# Exploring a minibinder for a Lentzea SseB-like protein

A tryptophan sits among the strands of the binding site on our target, a type III secretion system SseB-like protein from Lentzea. The starting design is a helical minibinder of 82 residues.

Target: MHDENEAVAHARRYREGGGNPEAFLRAFRESTVYLQRIDPLSLPVVSIEGLNWLAAFSSPERLQEHLAARGESTEAHYLAVTGERLLDHYLPALPRNTGVVFDNGAEHMMSLPPVRGIVADELAVDA

Starting binder: KKLKNLSKKQKKQYEKMKKVFNKFIKFLEELAELLKKGKKKKDYDEFAYNFGLSPEQIELIKEQLRFYMDYPLEKFKKENEQ

Folding the sequences together gives this model.
Amino acid sequence: MHDENEAVAHARRYREGGGNPEAFLRAFRESTVYLQRIDPLSLPVVSIEGLNWLAAFSSPERLQEHLAARGESTEAHYLAVTGERLLDHYLPALPRNTGVVFDNGAEHMMSLPPVRGIVADELAVDA
Amino acid sequence: KKLKNLSKKQKKQYEKMKKVFNKFIKFLEELAELLKKGKKKKDYDEFAYNFGLSPEQIELIKEQLRFYMDYPLEKFKKENEQ
Repeated sequence: MHDENEAVAHARRYREGGGNPEAFLRAFRESTVYLQRIDPLSLPVVSIEGLNWLAAFSSPERLQEHLAARGESTEAHYLAVTGERLLDHYLPALPRNTGVVFDNGAEHMMSLPPVRGIVADELAVDA
Repeated sequence: KKLKNLSKKQKKQYEKMKKVFNKFIKFLEELAELLKKGKKKKDYDEFAYNFGLSPEQIELIKEQLRFYMDYPLEKFKKENEQ
């Protein structure tokens, strides 16, 4: 049993100056991530400056910490999916130009912008 | 510059992406200054609120964005080699 998400391990290595963003992306895609679920048809996307951002977390506990920090209910239901399914399956159902912020609030936070090579070509800003 | 060997379409796509992200990076720079001064601005507070960002985390995001902005260029190069 792993106590730590492999994407977290790569994110921490990046933060320490020894990381590889490509390795993080691969680990992210293979890892289970957790998202707040508002209802079955929508995810909480934050829009600013022509971009959309979706928070994804390495564990339910980190999601709960995020919600608690905003004074929101920590009893929220979550969606648990692989990073691959998030990027390839769930993002197509959201507005274009949507990127992911992984473990926001943590020292190892990582952002995955909606560019070619990260998201499907048709979802990228330059599509 | 970095656009050699790119098609006209690829160059246009790359410039469109740069324009969007450079604008967002300027937004992040303004947000970081507001946070350092302890000031609030409605639009900036909404982004900071949703992601719990500090000036240090904003610098990290900017570094990550600059790195990933080169991803389309590398992908275009690989496509042209095929």

All structures and effects on binding described here come from computation, not laboratory measurement. Each trial is compared with the baseline, the best design up to that point.

## Trial 1: Y71F

Problem: Binder Tyr71, in helix 3, rests against target Glu22, Gly117 and Ile118. State whether Y71F is favourable or unfavourable for binding.

Solution: Neither; it is predicted to be neutral, so Tyr71 stays. Phenylalanine touches the same residues, suggesting that the hydroxyl adds little.

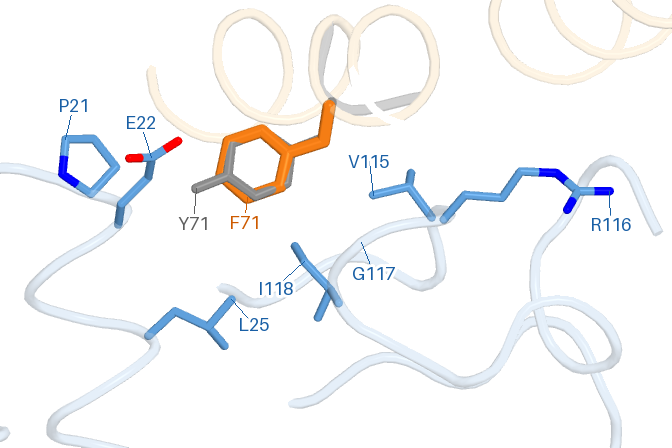
Y71F near target Glu22, Gly117 and Ile118, with the old side chain gray, the new one orange and target residues blue. Here and below, any dashes link polar atoms that lie close in one sampled model; the text counts only contacts that most of the models share.

## Trial 2: Y68K

Problem: Binder Tyr68, in helix 3, contacts target Pro21, Leu112, Pro113 and Ile118 and hydrogen-bonds to the Pro21 backbone. Quick check on Y68K: gain, loss, or wash?

Solution: A large predicted loss, and the change is dropped. No reliable bound arrangement emerges. Lysine probably fails because it replaces a ring with a charge in nonpolar surroundings.

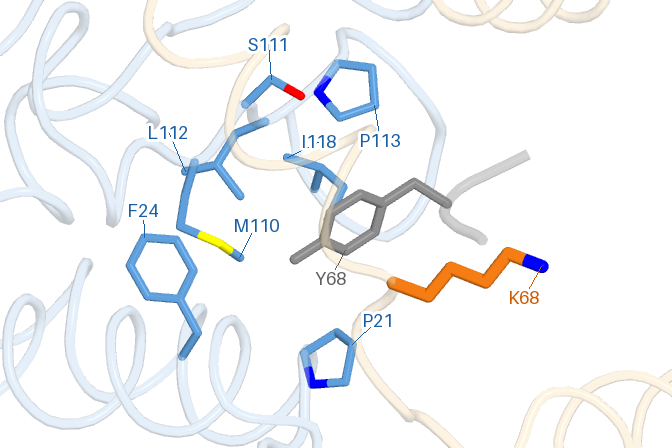
Y68K overlaid on the earlier pose, near target Pro21, Leu112, Pro113 and Ile118.

## Trial 3: I61F

Problem: Binder Ile61, in helix 3, touches target Met109. Is it true that I61F would leave binding unaffected?

Solution: No, predicted binding rises, and Phe61 joins the baseline. The ring retains target Met109 and reaches Trp53, Val101 and Ser111, while binder Leu65 also meets that tryptophan. The larger side chain likely fills space that isoleucine leaves empty.

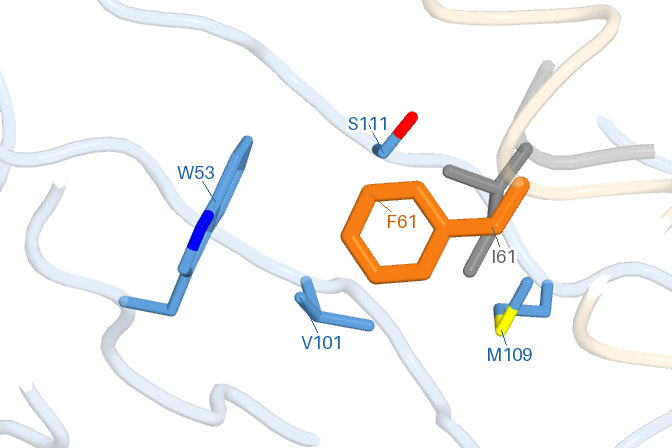
I61F beside target Trp53, Val101, Met109 and Ser111.

## Trial 4: F24V

Problem: Binder Phe24, in helix 1, lies against target Ile48, Leu51 and Trp53. Say what F24V does to the interaction.

Solution: It loosens the modelled interaction, so Phe24 stays. Valine keeps target Ile48 and Leu51 but loses Trp53, and binder Lys23 loses its salt bridge to target Glu49. Valine seems too short to cover this hydrophobic patch.

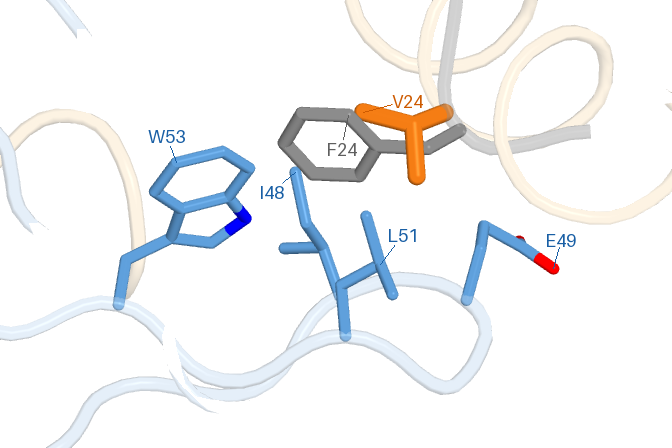
F24V beside target Ile48, Leu51 and Trp53.

## Trial 5: E79Q

Problem: Binder Glu79, in helix 3, has no lasting target contact in the baseline. How does binding shift, if at all, with E79Q?

Solution: Predicted binding hardly shifts, and the baseline stands. Glutamine finds no partner either, which may explain why removing the charge matters little.

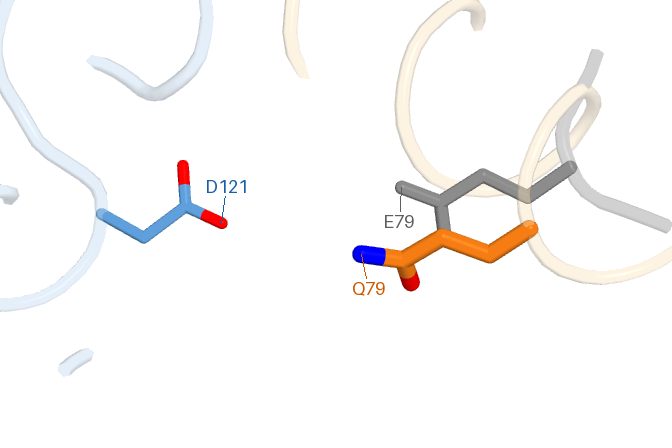
E79Q near target Asp121, with the old binder overlaid on the new pose.

## Trial 6: K23I

Problem: Binder Lys23, in helix 1, leans on target Glu49 and forms a salt bridge with it. Is K23I favourable or unfavourable?

Solution: Neither; the prediction looks neutral, so Lys23 stays. Isoleucine still touches target Glu49 without the charge pairing. The bridge may be worth little, or contacts gained by binder Gln57 and Tyr68 may offset its loss.

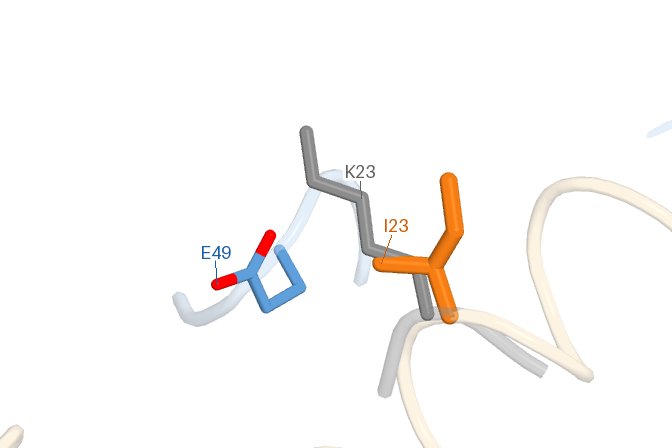
K23I beside target Glu49.

## Trial 7: Q57V

Problem: Binder Gln57, in helix 3, only grazes target Gly105, Ala106 and Met109. Is Q57V a gain, a loss, or a wash?

Solution: A large computed loss, so Gln57 stays. The variant cannot be placed on the target with confidence. Glutamine's faint contacts do not explain this; perhaps nonpolar, beta-branched valine suits neither the helix nor the target's nearby loop backbone.

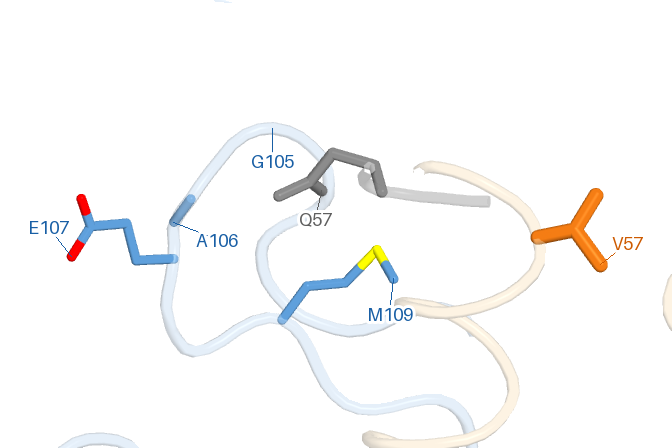
Q57V overlaid on the earlier pose, near target Gly105, Ala106 and Met109.

## Trial 8: Y68W

Problem: Binder Tyr68 now contacts target Pro21, Met110, Pro113 and Ile118. Would Y68W leave binding unaffected?

Solution: No, binding is predicted to rise, and Trp68 is carried forward. It keeps target Pro21, Pro113 and Ile118, trades Met110 for Leu25 and Leu112, and hydrogen-bonds to the Ser111 backbone. The indole probably fills this pocket more fully while supplying a well-placed hydrogen-bond donor.

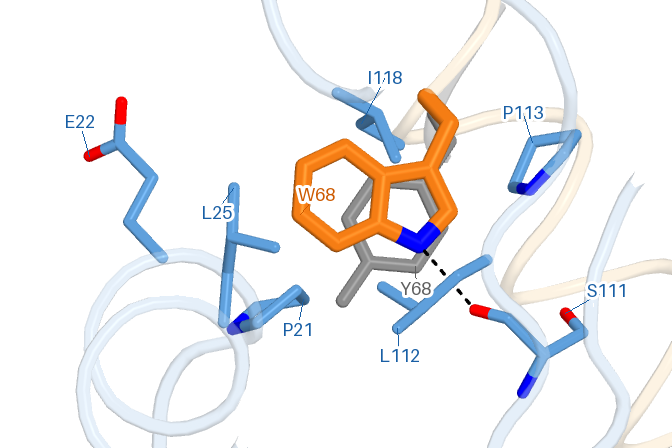
Y68W among target Pro21, Leu25, Ser111, Leu112, Pro113 and Ile118.

## Trial 9: L53Y, L60Y and E74T

Problem: Binder Leu53, in a loop, touches target Met109. In helix 3, Leu60 contacts target Tyr14, Arg15 and Met109, and binder Glu74 sits near the like-charged target Glu22. Say what L53Y, L60Y and E74T together do to the interaction.

Solution: Nothing notable; the predicted interaction holds, and none is kept. Binder Tyr53 exchanges its packing for a hydrogen bond to target Asn104, while binder Tyr60 keeps the same partners and Thr74 removes the like-charge pairing. Individual gains and losses could be cancelling out.

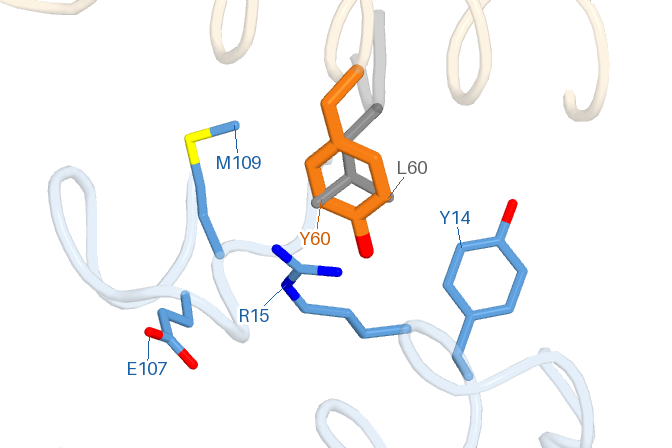
L60Y beside target Tyr14, Arg15 and Met109.

## Trial 10: K41N

Problem: Binder Lys41, in a loop, makes no consistent target contact. Can you tell how binding shifts with K41N?

Solution: It stays about level in the prediction, so Lys41 remains. Asparagine is also out of contact, and the position appears too distant to matter much.

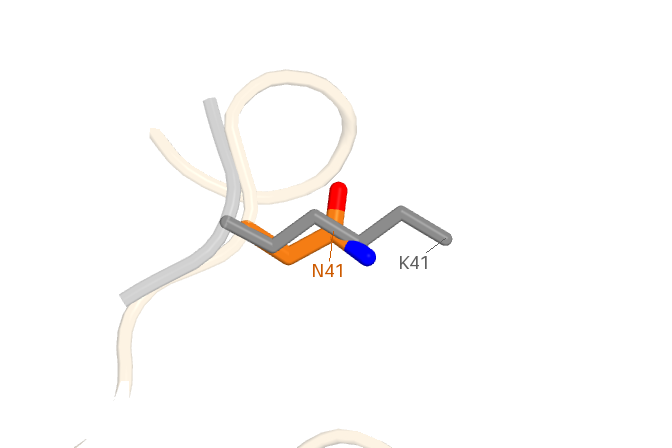
K41N, with no target residue close enough to draw.

## Trial 11: Q64Y

Problem: Binder Gln64, in helix 3, rests on target Tyr14 and Met110. It hydrogen-bonds to the target's Met109 and Ser111 backbone and Ser111 side chain. State whether Q64Y is favourable or unfavourable.

Solution: Strongly unfavourable in the prediction, so Gln64 stays. No convincing complex results. A bulky tyrosine probably cannot fit here or reproduce the bonds of an amide, which both donates and accepts.

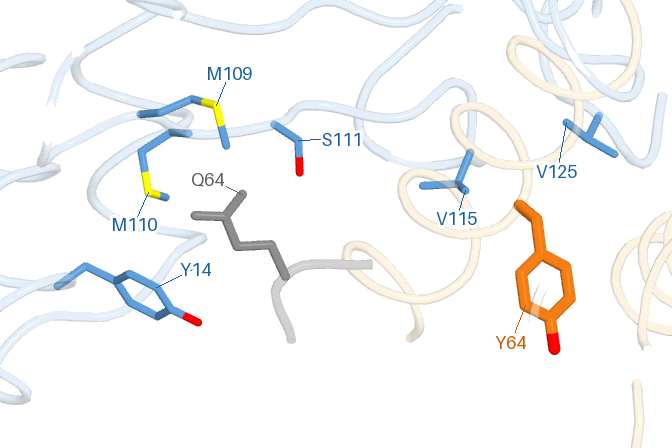
Q64Y overlaid on the earlier pose, near target Tyr14, Met109, Met110 and Ser111.

## Trial 12: Q57N

Problem: Binder Gln57 still just brushes target Gly105, Ala106 and Met109. Quick check on Q57N: gain, loss, or wash?

Solution: A predicted wash, leaving the baseline unchanged. Asparagine hydrogen-bonds to the backbone of target Gly105 and Ala106 and touches Gly105 and Met109. Set beside the valine result, this suggests that a polar amide of either length suits the position.

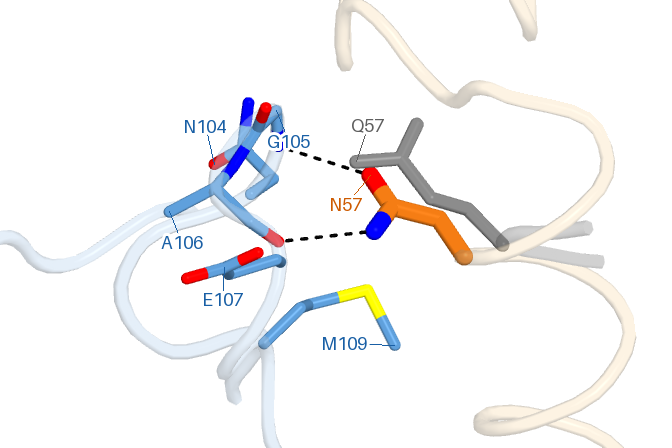
Q57N beside target Gly105, Ala106 and Met109.

## Trial 13: F51L

Problem: Binder Phe51, in helix 2, nestles among target Val46, Trp53, Ala55, Val101 and Asn104, and its backbone hydrogen-bonds to Asn104. Is it true that F51L would leave binding unaffected?

Solution: Yes, predicted binding is essentially unaffected, and Phe51 stays. Leucine retains only the backbone bond, while binder Gln57 settles against target Gly105 and Met109. The contacts do not readily explain why so much lost packing costs so little.

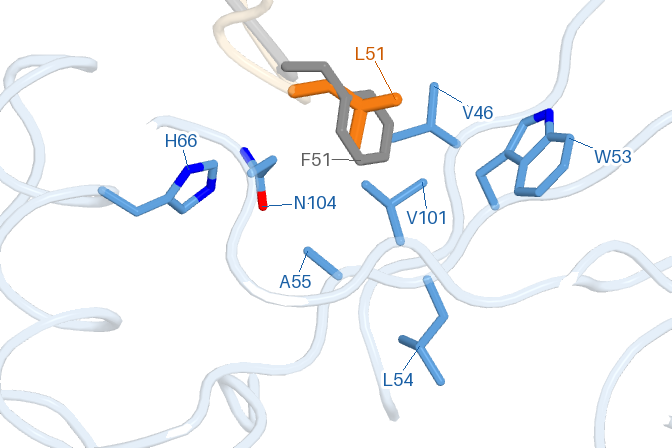
F51L among target Val46, Trp53, Ala55, Val101 and Asn104.

## Trial 14: W68K

Problem: Binder Trp68 contacts target Pro21, Leu25, Leu112, Pro113 and Ile118 and bonds to the Ser111 backbone. Say what W68K does to the interaction.

Solution: It greatly loosens the predicted interaction, so Trp68 stays. Lysine again leaves the binder without a dependable placement, supporting the inference that this pocket prefers a large ring to a charge.

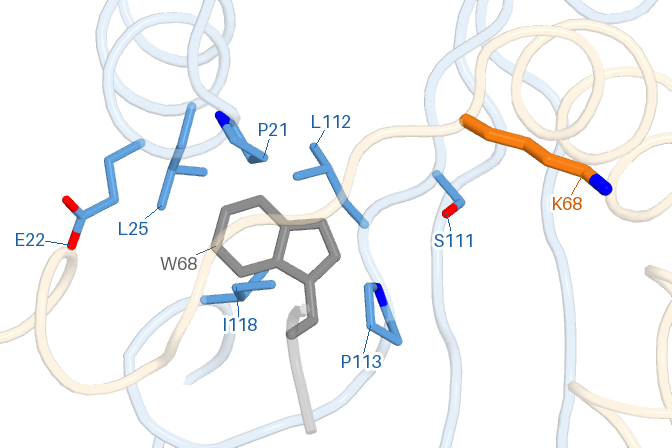
W68K overlaid on the earlier pose, near target Pro21, Leu25, Leu112 and Ile118.

## Trial 15: D43K, Y49K and N50E

Problem: In binder helix 2, Asp43 has no regular target partner and Tyr49 hydrogen-bonds to target Glu72. Binder Asn50 touches target Val46 and hydrogen-bonds to Arg70. How does binding shift with D43K, Y49K and N50E together?

Solution: Predicted binding shifts upward, and all three enter the baseline. Binder Glu50 keeps target Val46 and forms a salt bridge with Arg70. Binder Lys43 skims target Ile48 and Glu49, while binder Lys49 loses the hydrogen bond and grazes target Arg70. Better charge matching is a plausible reason, but no single change can be credited.

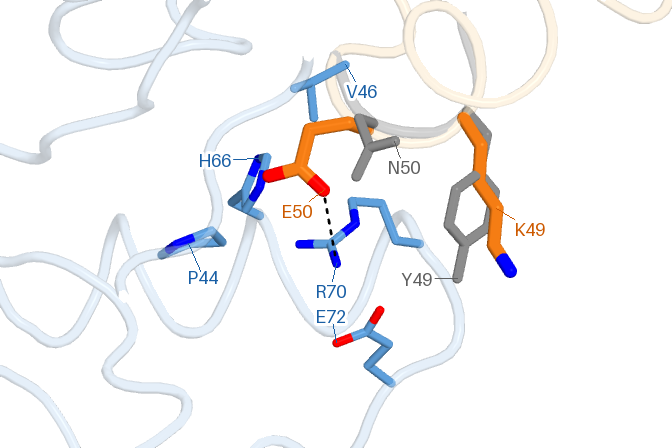
N50E and Y49K near target Val46, Arg70 and Glu72.

## Trial 16: F51L

Problem: In this baseline, binder Phe51 retains its contacts with target Val46, Trp53, Ala55, Val101 and Asn104. Is F51L favourable or unfavourable here?

Solution: Unfavourable for predicted binding, so Phe51 stays. Leucine touches only target Asn104, keeping the backbone bond. Lost packing may contribute, but a similar loss is tolerated in trial 13. The ring's value may therefore depend on the neighbouring helix 2 changes.

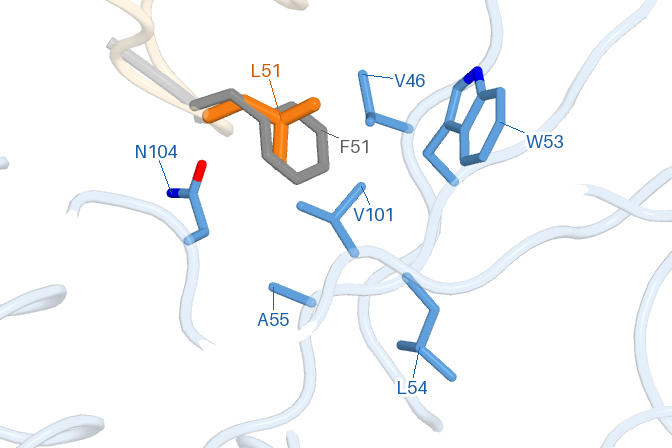
F51L beside target Val46, Trp53, Val101 and Asn104.

## What this target wants from a binder

The best design carries D43K, Y49K, N50E, I61F and Y68W. It is predicted to bind far better than the start, with a confidently modelled interface.

Final binder: KKLKNLSKKQKKQYEKMKKVFNKFIKFLEELAELLKKGKKKKKYDEFAKEFGLSPEQIELFKEQLRFWMDYPLEKFKKENEQ

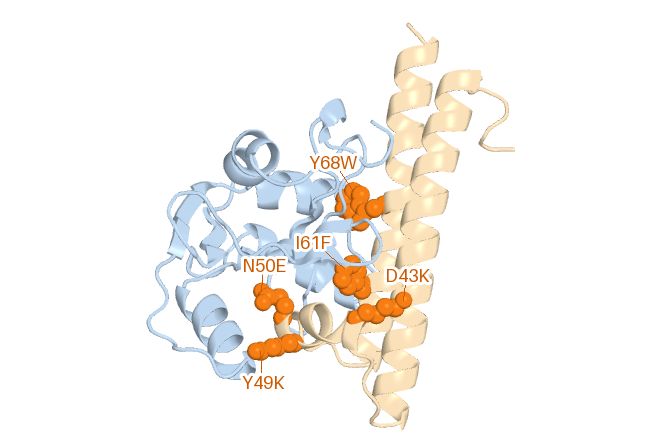
The final complex, with the target pale blue, the binder pale orange and the changed side chains as orange spheres.

The predictions favour aromatic side chains around target Trp53: phenylalanine at binder positions 24 and 61, and also at 51 in the final design. They favour tryptophan at binder position 68, between target Pro21 and Pro113, and glutamine at 64 to bond with the target backbone. Binder Lys43, Lys49 and Glu50 are favoured as a set, with the glutamate facing target Arg70. Either amide serves at binder position 57.

The predictions argue most strongly against lysine at binder position 68, tyrosine at 64 and valine at 57, and less strongly against shrinking Phe24 or Phe51. The single changes tried at 23, 41, 71 and 79 make little predicted difference.